A methionine on a helix of the target, an ABM domain-containing protein from a Desulfobacteraceae bacterium, lies where CDR1 and CDR2 of the starting nanobody meet the target surface. An isoleucine, a glycine and an arginine lie on the same helix.

Target sequence: MTVKILIKRQFKDGALKDAHEMLTQARINAMGFKGYISSETLSGCDNPNKVNVLSLWQNKEAWDLYAKSDVRKENENKYANVLENPTEYETFILGMQM

Starting nanobody: QVQLVESGGGLVQAGGSLRLSCTASGYTFDINLMAWYRQAPGKERELVAAINNYGSTFYADSVKGRFTISRDNTKNTVSLQMDSLKPEDTAVYYCNAKRAPSGSYKVDDFWGQGTQVTVSS

Predicted complex (target, then binder):
């Protein structure tokens, strides 16, 4: 079942260049995994350091494989010092479950 | 292993067009992402465009609307159509292919030799 992942990040002041690099690399890494469909990058209207990504995947298992991968972990570790706190995640299915 | 063979580079006037091509050969069945990078003298290598097996694409902001990446899975070929070329696009362009991860969650990279693109003003 197709899933959408809300990837939530709060960057420190002055870190938006590093944020752009981090998110670009994260998207390219994700595109190399089976089941990746698309991503949208969202900036907070009143807080440009709040940057979320909505990532669409064919199923939860495909996302889980990528999320646990060395390339994902390495990118998060490389940029850990420009985040106010560790990256947060929320997982959704499309539509409403009745 | 995987070999990448690039073609199509050259010299062109500003405003002109070039089409780069890269063909993957060898054990290619699990190559999931193909991309073009470029490196100008004195600069770091930068990603230009990428495309995966499902047709999802990425473009660097500096080339959006001017460059188009496409992939022919039957020939294991990726192409970069480069229109409205600028002197700032002058660089060595490298083809890159990434194997889908398995077991260890590692991604194997393969690189071409590079092809020179020179845009004169």
């Amino acid at each position: 079942m197709t899933v959408k992942i809300l990837i939530k990040r709060q960057f420190k002041d002055g870190a938006l260049k590093d944020a752009h690099e981090m998110l670009t690399q994260a998207r390219i890494n994700a595109m190399g995994f089976k089941g990746y469909i698309s991503s949208e990058t969202l900036s907070g209207c009143d807080n440009p350091n709040k940057v979320n990504v909505l990532s669409l995947w064919q199923n939860k298992e495909a996302w889980d494989l990528y999320a646990k991968s060395d390339v994902r972990k390495e990118n998060e570790n490389k940029y850990a010092n420009v985040l106010e706190n560790p990256t947060e995640y929320e997982t959704f299915i499309l539509g409403m479950q009745m | 292993q995987v070999q990448l063979v690039e073609s199509g580079g050259g010299l062109v006037q500003a405003g002109g067009s070039l089409r780069l091509s890269c063909t993957a050969s060898g054990y290619t069945f699990d190559i999931n992402l193909m991309a073009w990078y470029r490196q100008a003298p004195g600069k770091e290598r930068e990603l230009v465009a990428a495309i995966n097996n499902y047709g999802s694409t990425f473009y660097a902001d500096s080339v959006k609307g001017r460059f188009t990446i496409s992939r022919d899975n039957t020939k294991n070929t990726v192409s970069l159509q480069m229109d409205s070329l600028k002197p700032e696009d002058t660089a060595v362009y490298y083809c890159n292919a990434k194997r889908a991860p398995s077991g260890s969650y590692k991604v194997d990279d393969f690189w071409g030799q590079g092809t020179q693109v020179t845009v004169s003003s």

All structures and binding changes here are computed predictions rather than measurements. Numbering is sequential along each chain and follows no antibody scheme. Every mutation is made in the nanobody, and each variant is built on and compared with the best design so far, the incumbent.

Y105→F removes the hydroxyl from a CDR3 tyrosine that rests against target S69. All told, the variant is predicted to bind about as well as the starting design, which remains the incumbent. F105 keeps the contact and also reaches target L65, suggesting that the hydroxyl contributes little.

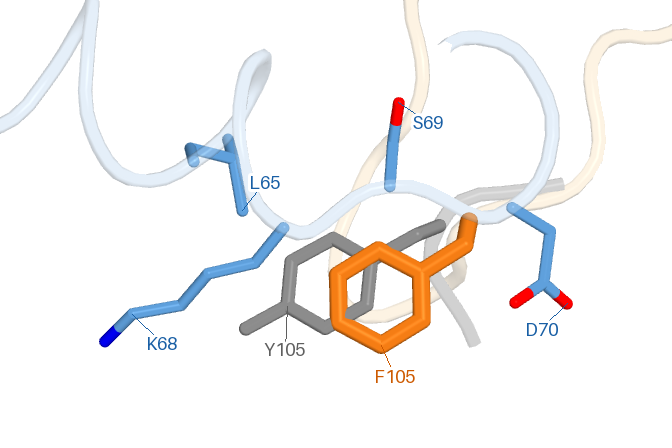
Y105→F with target L65, K68, S69 and D70, showing the old side chain in gray, the new one in orange and target residues in blue. Here and below, any dashes link polar atoms that lie close in one sampled model; only those that persist from model to model count as bonds in the text.

S56→L replaces a CDR2 serine that touches target Y36 and hydrogen-bonds to the backbone of I37. Predicted binding improves, and the variant becomes the incumbent. L56 lies against target M31 and Y36, and this nonpolar contact probably outweighs the lost hydrogen bond. Elsewhere, binder T57 loses its backbone bond to target R27, while CDR3 gains contacts with target K68 and D70.

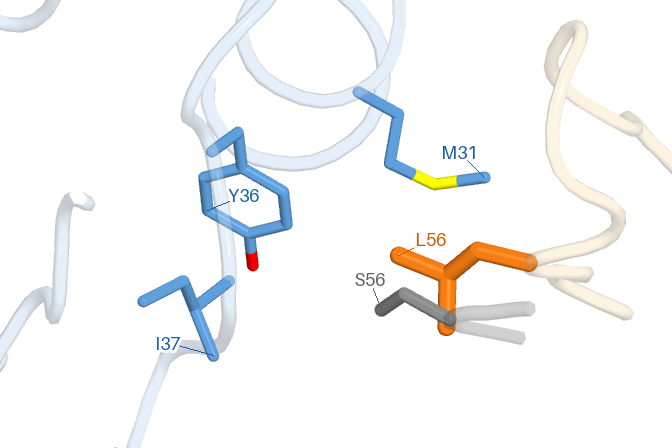
S56→L with target M31, Y36 and I37.

L33→W enlarges a CDR1 leucine seated on target I28, M31 and G32. With this mutation, binding is expected to be far poorer. The variant cannot be placed on the target with confidence, perhaps because an indole is too large to fit so close to the helix.

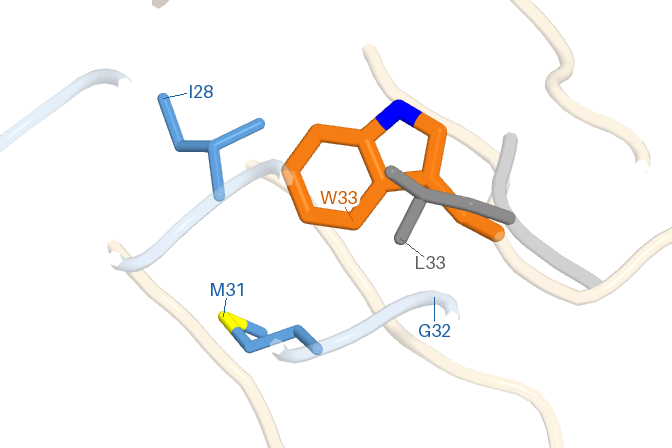
L33→W beside target I28, M31 and G32.

N32→D and P101→V together alter a CDR1 asparagine touching target G32 and a CDR3 proline touching target F33. The pair is predicted to make the nanobody a much looser binder. No reliable pose emerges. The new charge or the loss of proline's rigidity could be responsible, but their effects cannot be separated.

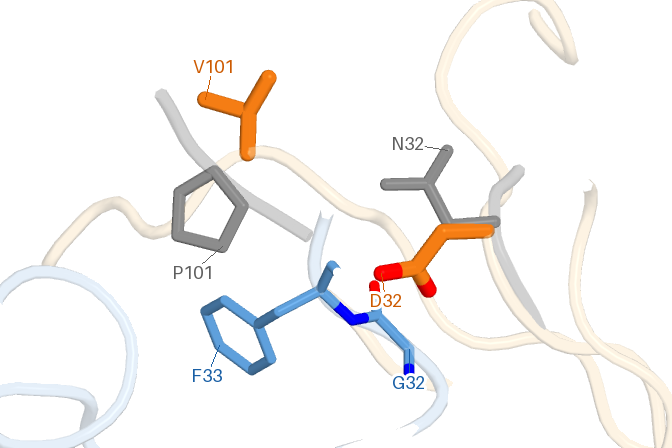
N32→D and P101→V, laid onto the earlier design's pose, with target G32 and F33.

F58→T shrinks a CDR2 phenylalanine that spans target T24, R27, I28 and M31. The mutation greatly weakens the modelled association. T58 reaches only M31, and binder L33 loses contact with target G32. Threonine apparently gives up the ring's broad coverage and supplies nothing in exchange.

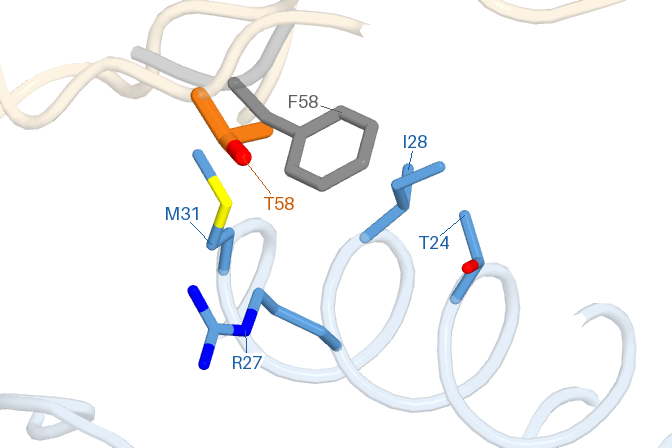
F58→T with target T24, R27, I28 and M31.

F58→R exchanges the same helix-covering ring for a long, positively charged side chain. It is predicted to be highly detrimental to binding. The variant has no dependable pose, so the cause is uncertain, but repulsion from target R27 may compound the loss of packing.

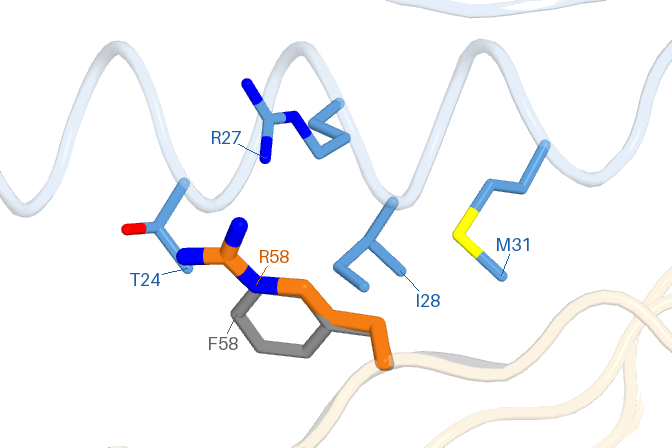
F58→R, laid onto the earlier design's pose, with target T24, R27, I28 and M31.

L33→P and L56→F replace the CDR1 leucine on target I28, M31 and G32 and the CDR2 leucine on target M31 and Y36. Overall, the variant is computed to bind much more weakly. P33 retains only G32, and F56 merely grazes target M31, Y36 and I37. M31 also loses binder F58, although it gains binder N52. Poorer packing around the methionine is a plausible cause.

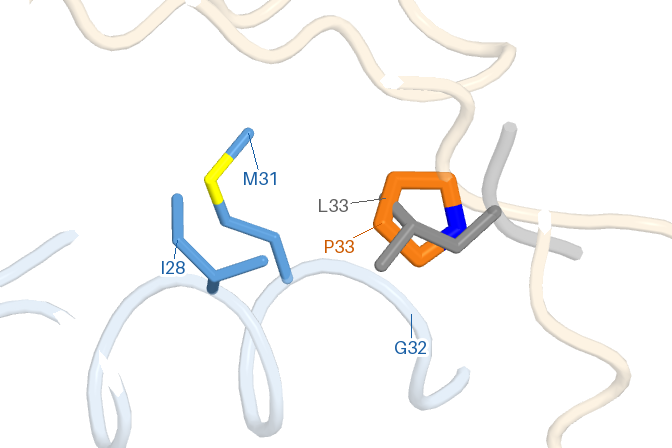
L33→P with target I28, M31 and G32.

Y54→R and K106→Y change a CDR2 tyrosine hydrogen-bonded to the backbone of target Y36 and a CDR3 lysine lying against target D70. Predicted binding deteriorates. R54 bonds to target Q58 instead, and Y106 finds no lasting partner. The pose shifts, parting binder L33 from target I28 and binder V107 from target D70 and V71, losses that the new bond seems unable to offset.

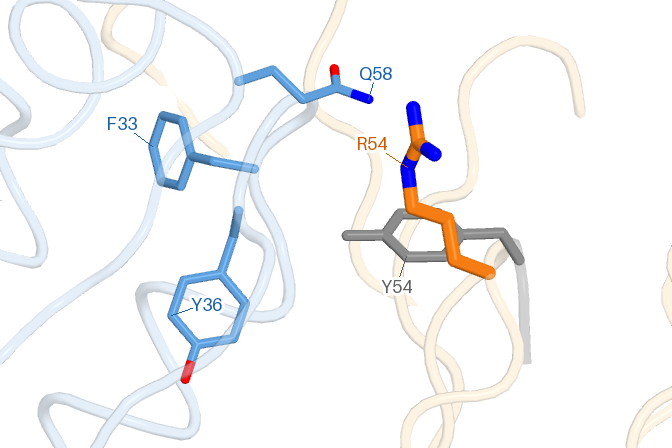
Y54→R with target F33, Y36 and Q58.

L56→N, also paired with K106→Y, replaces the leucine on target M31 and Y36 along with the lysine on target D70. If both mutations are made, binding is expected to be poorer. N56 bonds to the backbone of target I37, Y106 only brushes target F33, and CDR3 loses its backbone bonds to target D70 and its contact with V71. Either the missing leucine or the loosened loop could account for the decline.

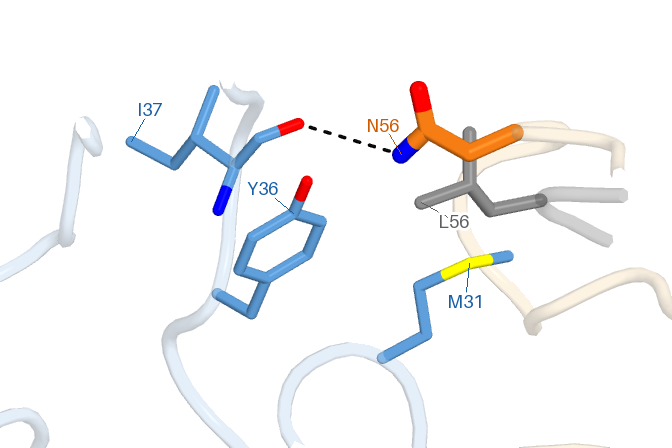
L56→N with target M31, Y36 and I37.

K98→R alters a CDR3 lysine that has no stable contact with the target. The mutation is predicted to make the nanobody a tighter binder and is carried forward. R98 hydrogen-bonds to target N29, probably because the guanidinium group offers more reach and more donors while preserving the charge.

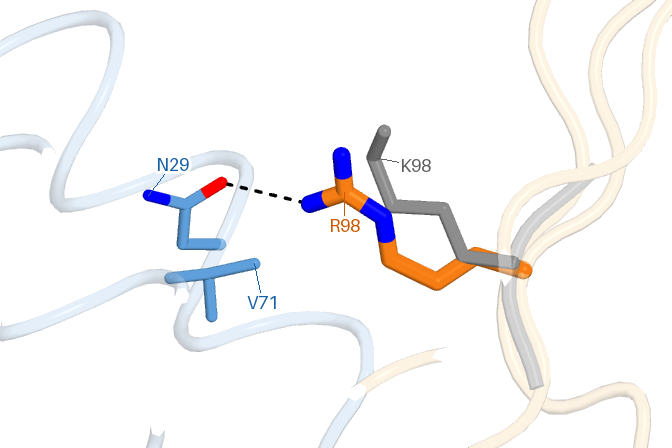
K98→R with target N29 and V71.

V107→F enlarges a CDR3 valine that sits against target F33 and V71 and makes a backbone hydrogen bond with D70. This sharply weakens the predicted association. F107 touches target N29, G32, F33 and V71, but the bond to D70 is gone. The ring may push the loop out of position despite its wider contact.

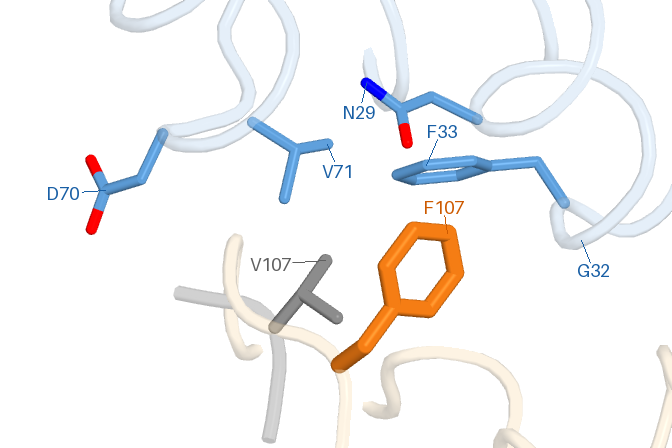
V107→F with target N29, G32, F33, D70 and V71.

L33→T and Y54→P replace the leucine on target I28, M31 and G32 and the tyrosine bonded to the backbone of target Y36. The combination is computed to be detrimental to binding. T33 hydrogen-bonds to the backbone of G32, while P54 makes no persistent contact. The new bond appears to be poor compensation for what the two positions give up.

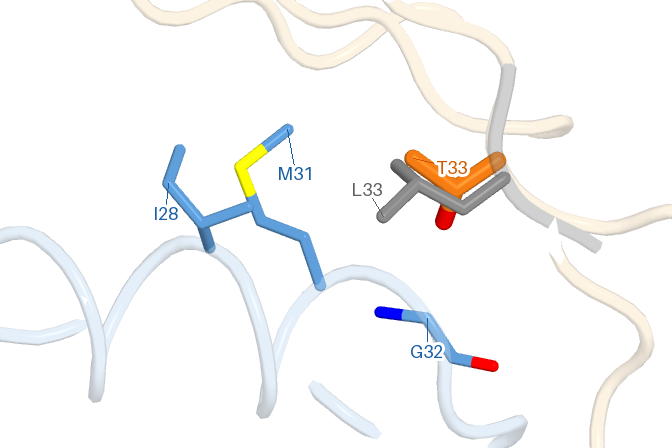
L33→T with target I28, M31 and G32.

L56→F, now alone, puts a ring in place of the leucine touching target M31 and Y36. On balance, the variant is predicted to bind more weakly. F56 rests on target I37 instead, and binder Y54 loses its bond to target Y36. Leucine's shape therefore seems to matter as well as its hydrophobicity.

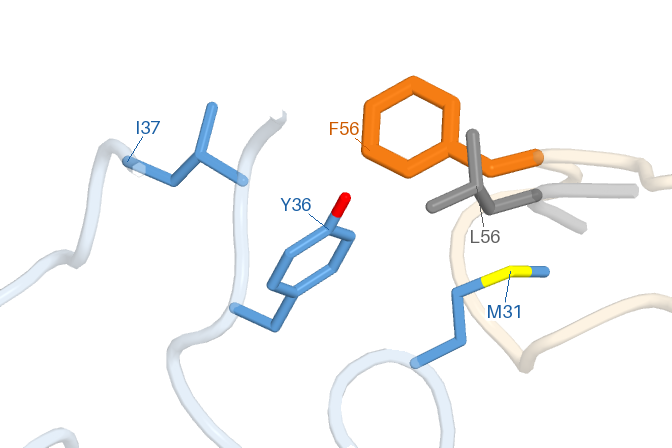
L56→F with target M31, Y36 and I37.

A50→G and F58→D change two CDR2 residues, an alanine that grazes target I28 and M31 and the phenylalanine, which now covers target T24, I28 and M31. Modelled binding improves, and both mutations enter the incumbent. G50 still makes only marginal contact, whereas D58 forms a salt bridge with target R27 and touches I28. In the framework, binder Y37 gains a hydrogen bond to target Q25 and binder L47 settles against target T24 and Q25, while Y54 in CDR2 loses its bond to target Y36. Charge pairing and a closer framework approach may together repay the loss of the ring, but neither mutation is tested alone.

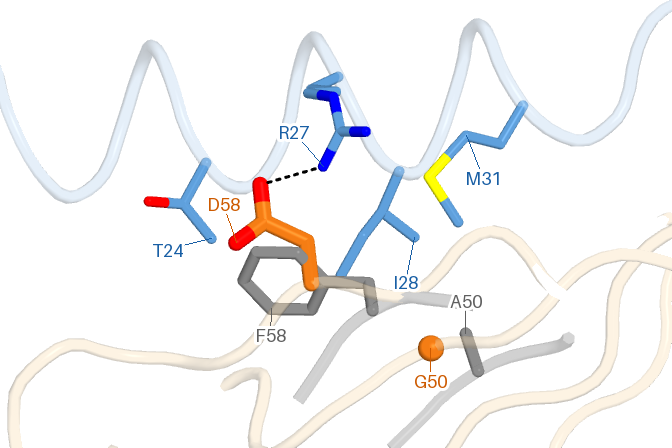
F58→D and A50→G with target T24, R27, I28 and M31.

G103→F adds a ring to a CDR3 glycine that just brushes target L65. Binding is expected to be comparable, and the incumbent stands. F103 has no consistent target contact, so the added bulk probably stays outside the interface.

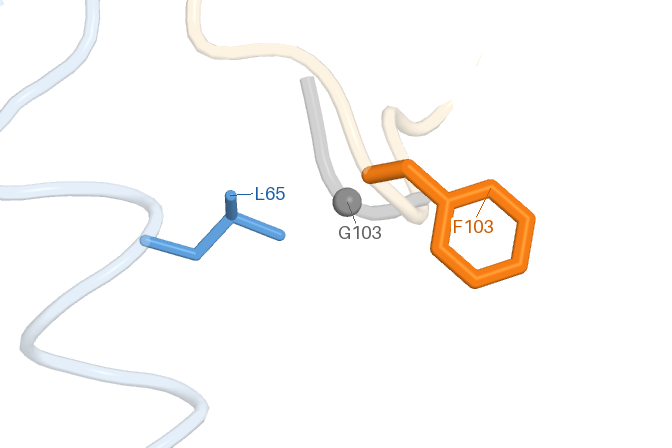
G103→F with target L65.

G50→H places an imidazole at the CDR2 glycine that lightly touches target I28 and M31. The nanobody is predicted to become a far looser binder. No trustworthy pose is obtained, possibly because there is too little room between this position and the helix.

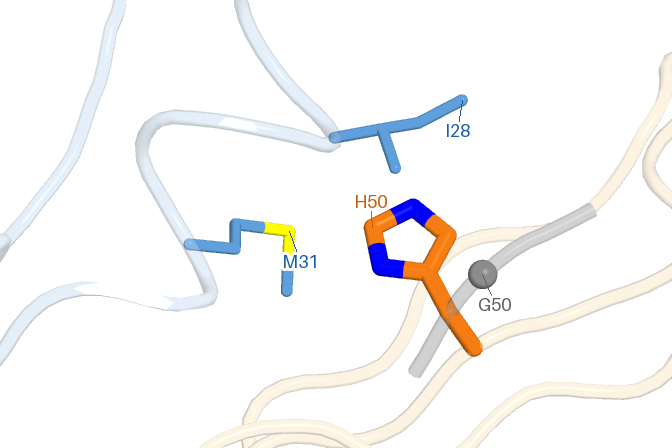
G50→H with target I28 and M31.

N32→Y and G50→A enlarge the CDR1 asparagine on target G32 and restore the methyl group beside target I28 and M31. Together they are predicted to be strongly detrimental to binding. Y32 spreads over target G32, F33 and K34, and A50 meets I28. Binder Y54 regains its bond to target Y36 and binder D58 reaches target M31, but framework Y37 and L47 lose their hold on the target's T24 and Q25. Added bulk at either position may tilt the framework off the helix.

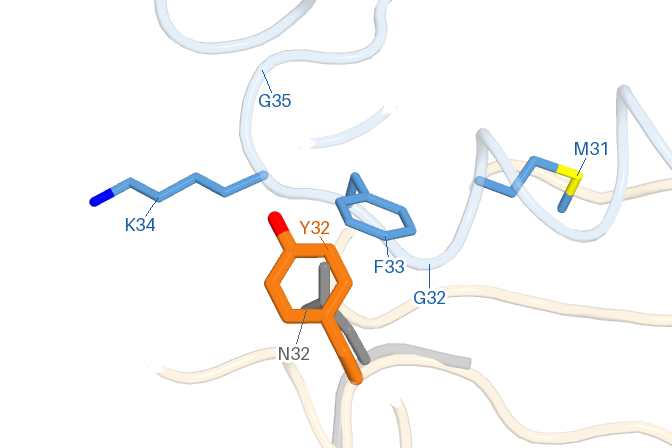
N32→Y with target M31, G32, F33, K34 and G35.

The best design overall carries A50→G, S56→L, F58→D and K98→R. Its interface is modelled with confidence, and it is predicted to bind far better than the starting nanobody.

Final sequence: QVQLVESGGGLVQAGGSLRLSCTASGYTFDINLMAWYRQAPGKERELVAGINNYGLTDYADSVKGRFTISRDNTKNTVSLQMDSLKPEDTAVYYCNARRAPSGSYKVDDFWGQGTQVTVSS

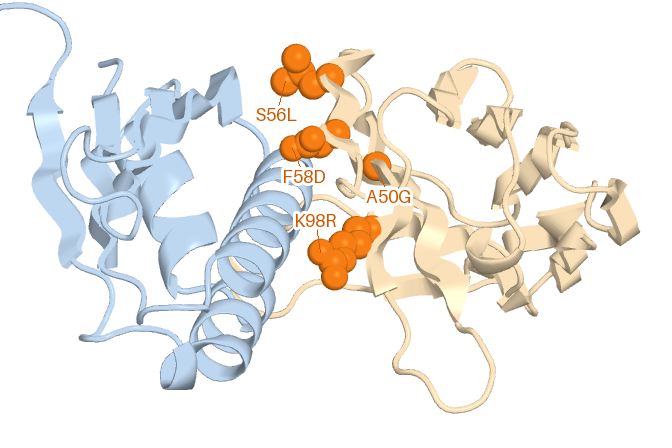
The final complex, with the target in pale blue, the binder in pale orange and side chains that differ from the start as orange spheres.

The predictions favor a binder that covers target I28, M31, G32 and Y36 with medium-sized aliphatic side chains, specifically leucines at binder positions 33 and 56. Around this patch they favor polar partners for the helix: arginine at 98 for target N29, and aspartate at 58, together with glycine at 50, for target R27. With that pair in place, framework Y37 bonds to target Q25 and framework L47 lies along the helix. In CDR3, P101 and a compact valine at 107 cover target F33, and backbone hydrogen bonds tie the loop to target D70.

The predictions disfavor large rings at binder positions 33, 50, 56 and 107, and threonine or arginine at 58. Changes at 32, 54, 101 and 106 fare poorly but occur only alongside other mutations, so their individual costs are unknown, while phenylalanine at 103 or 105 makes little difference. Extra local contact is not expected to help when it comes at the expense of the framework contacts or the CDR3 backbone bonds.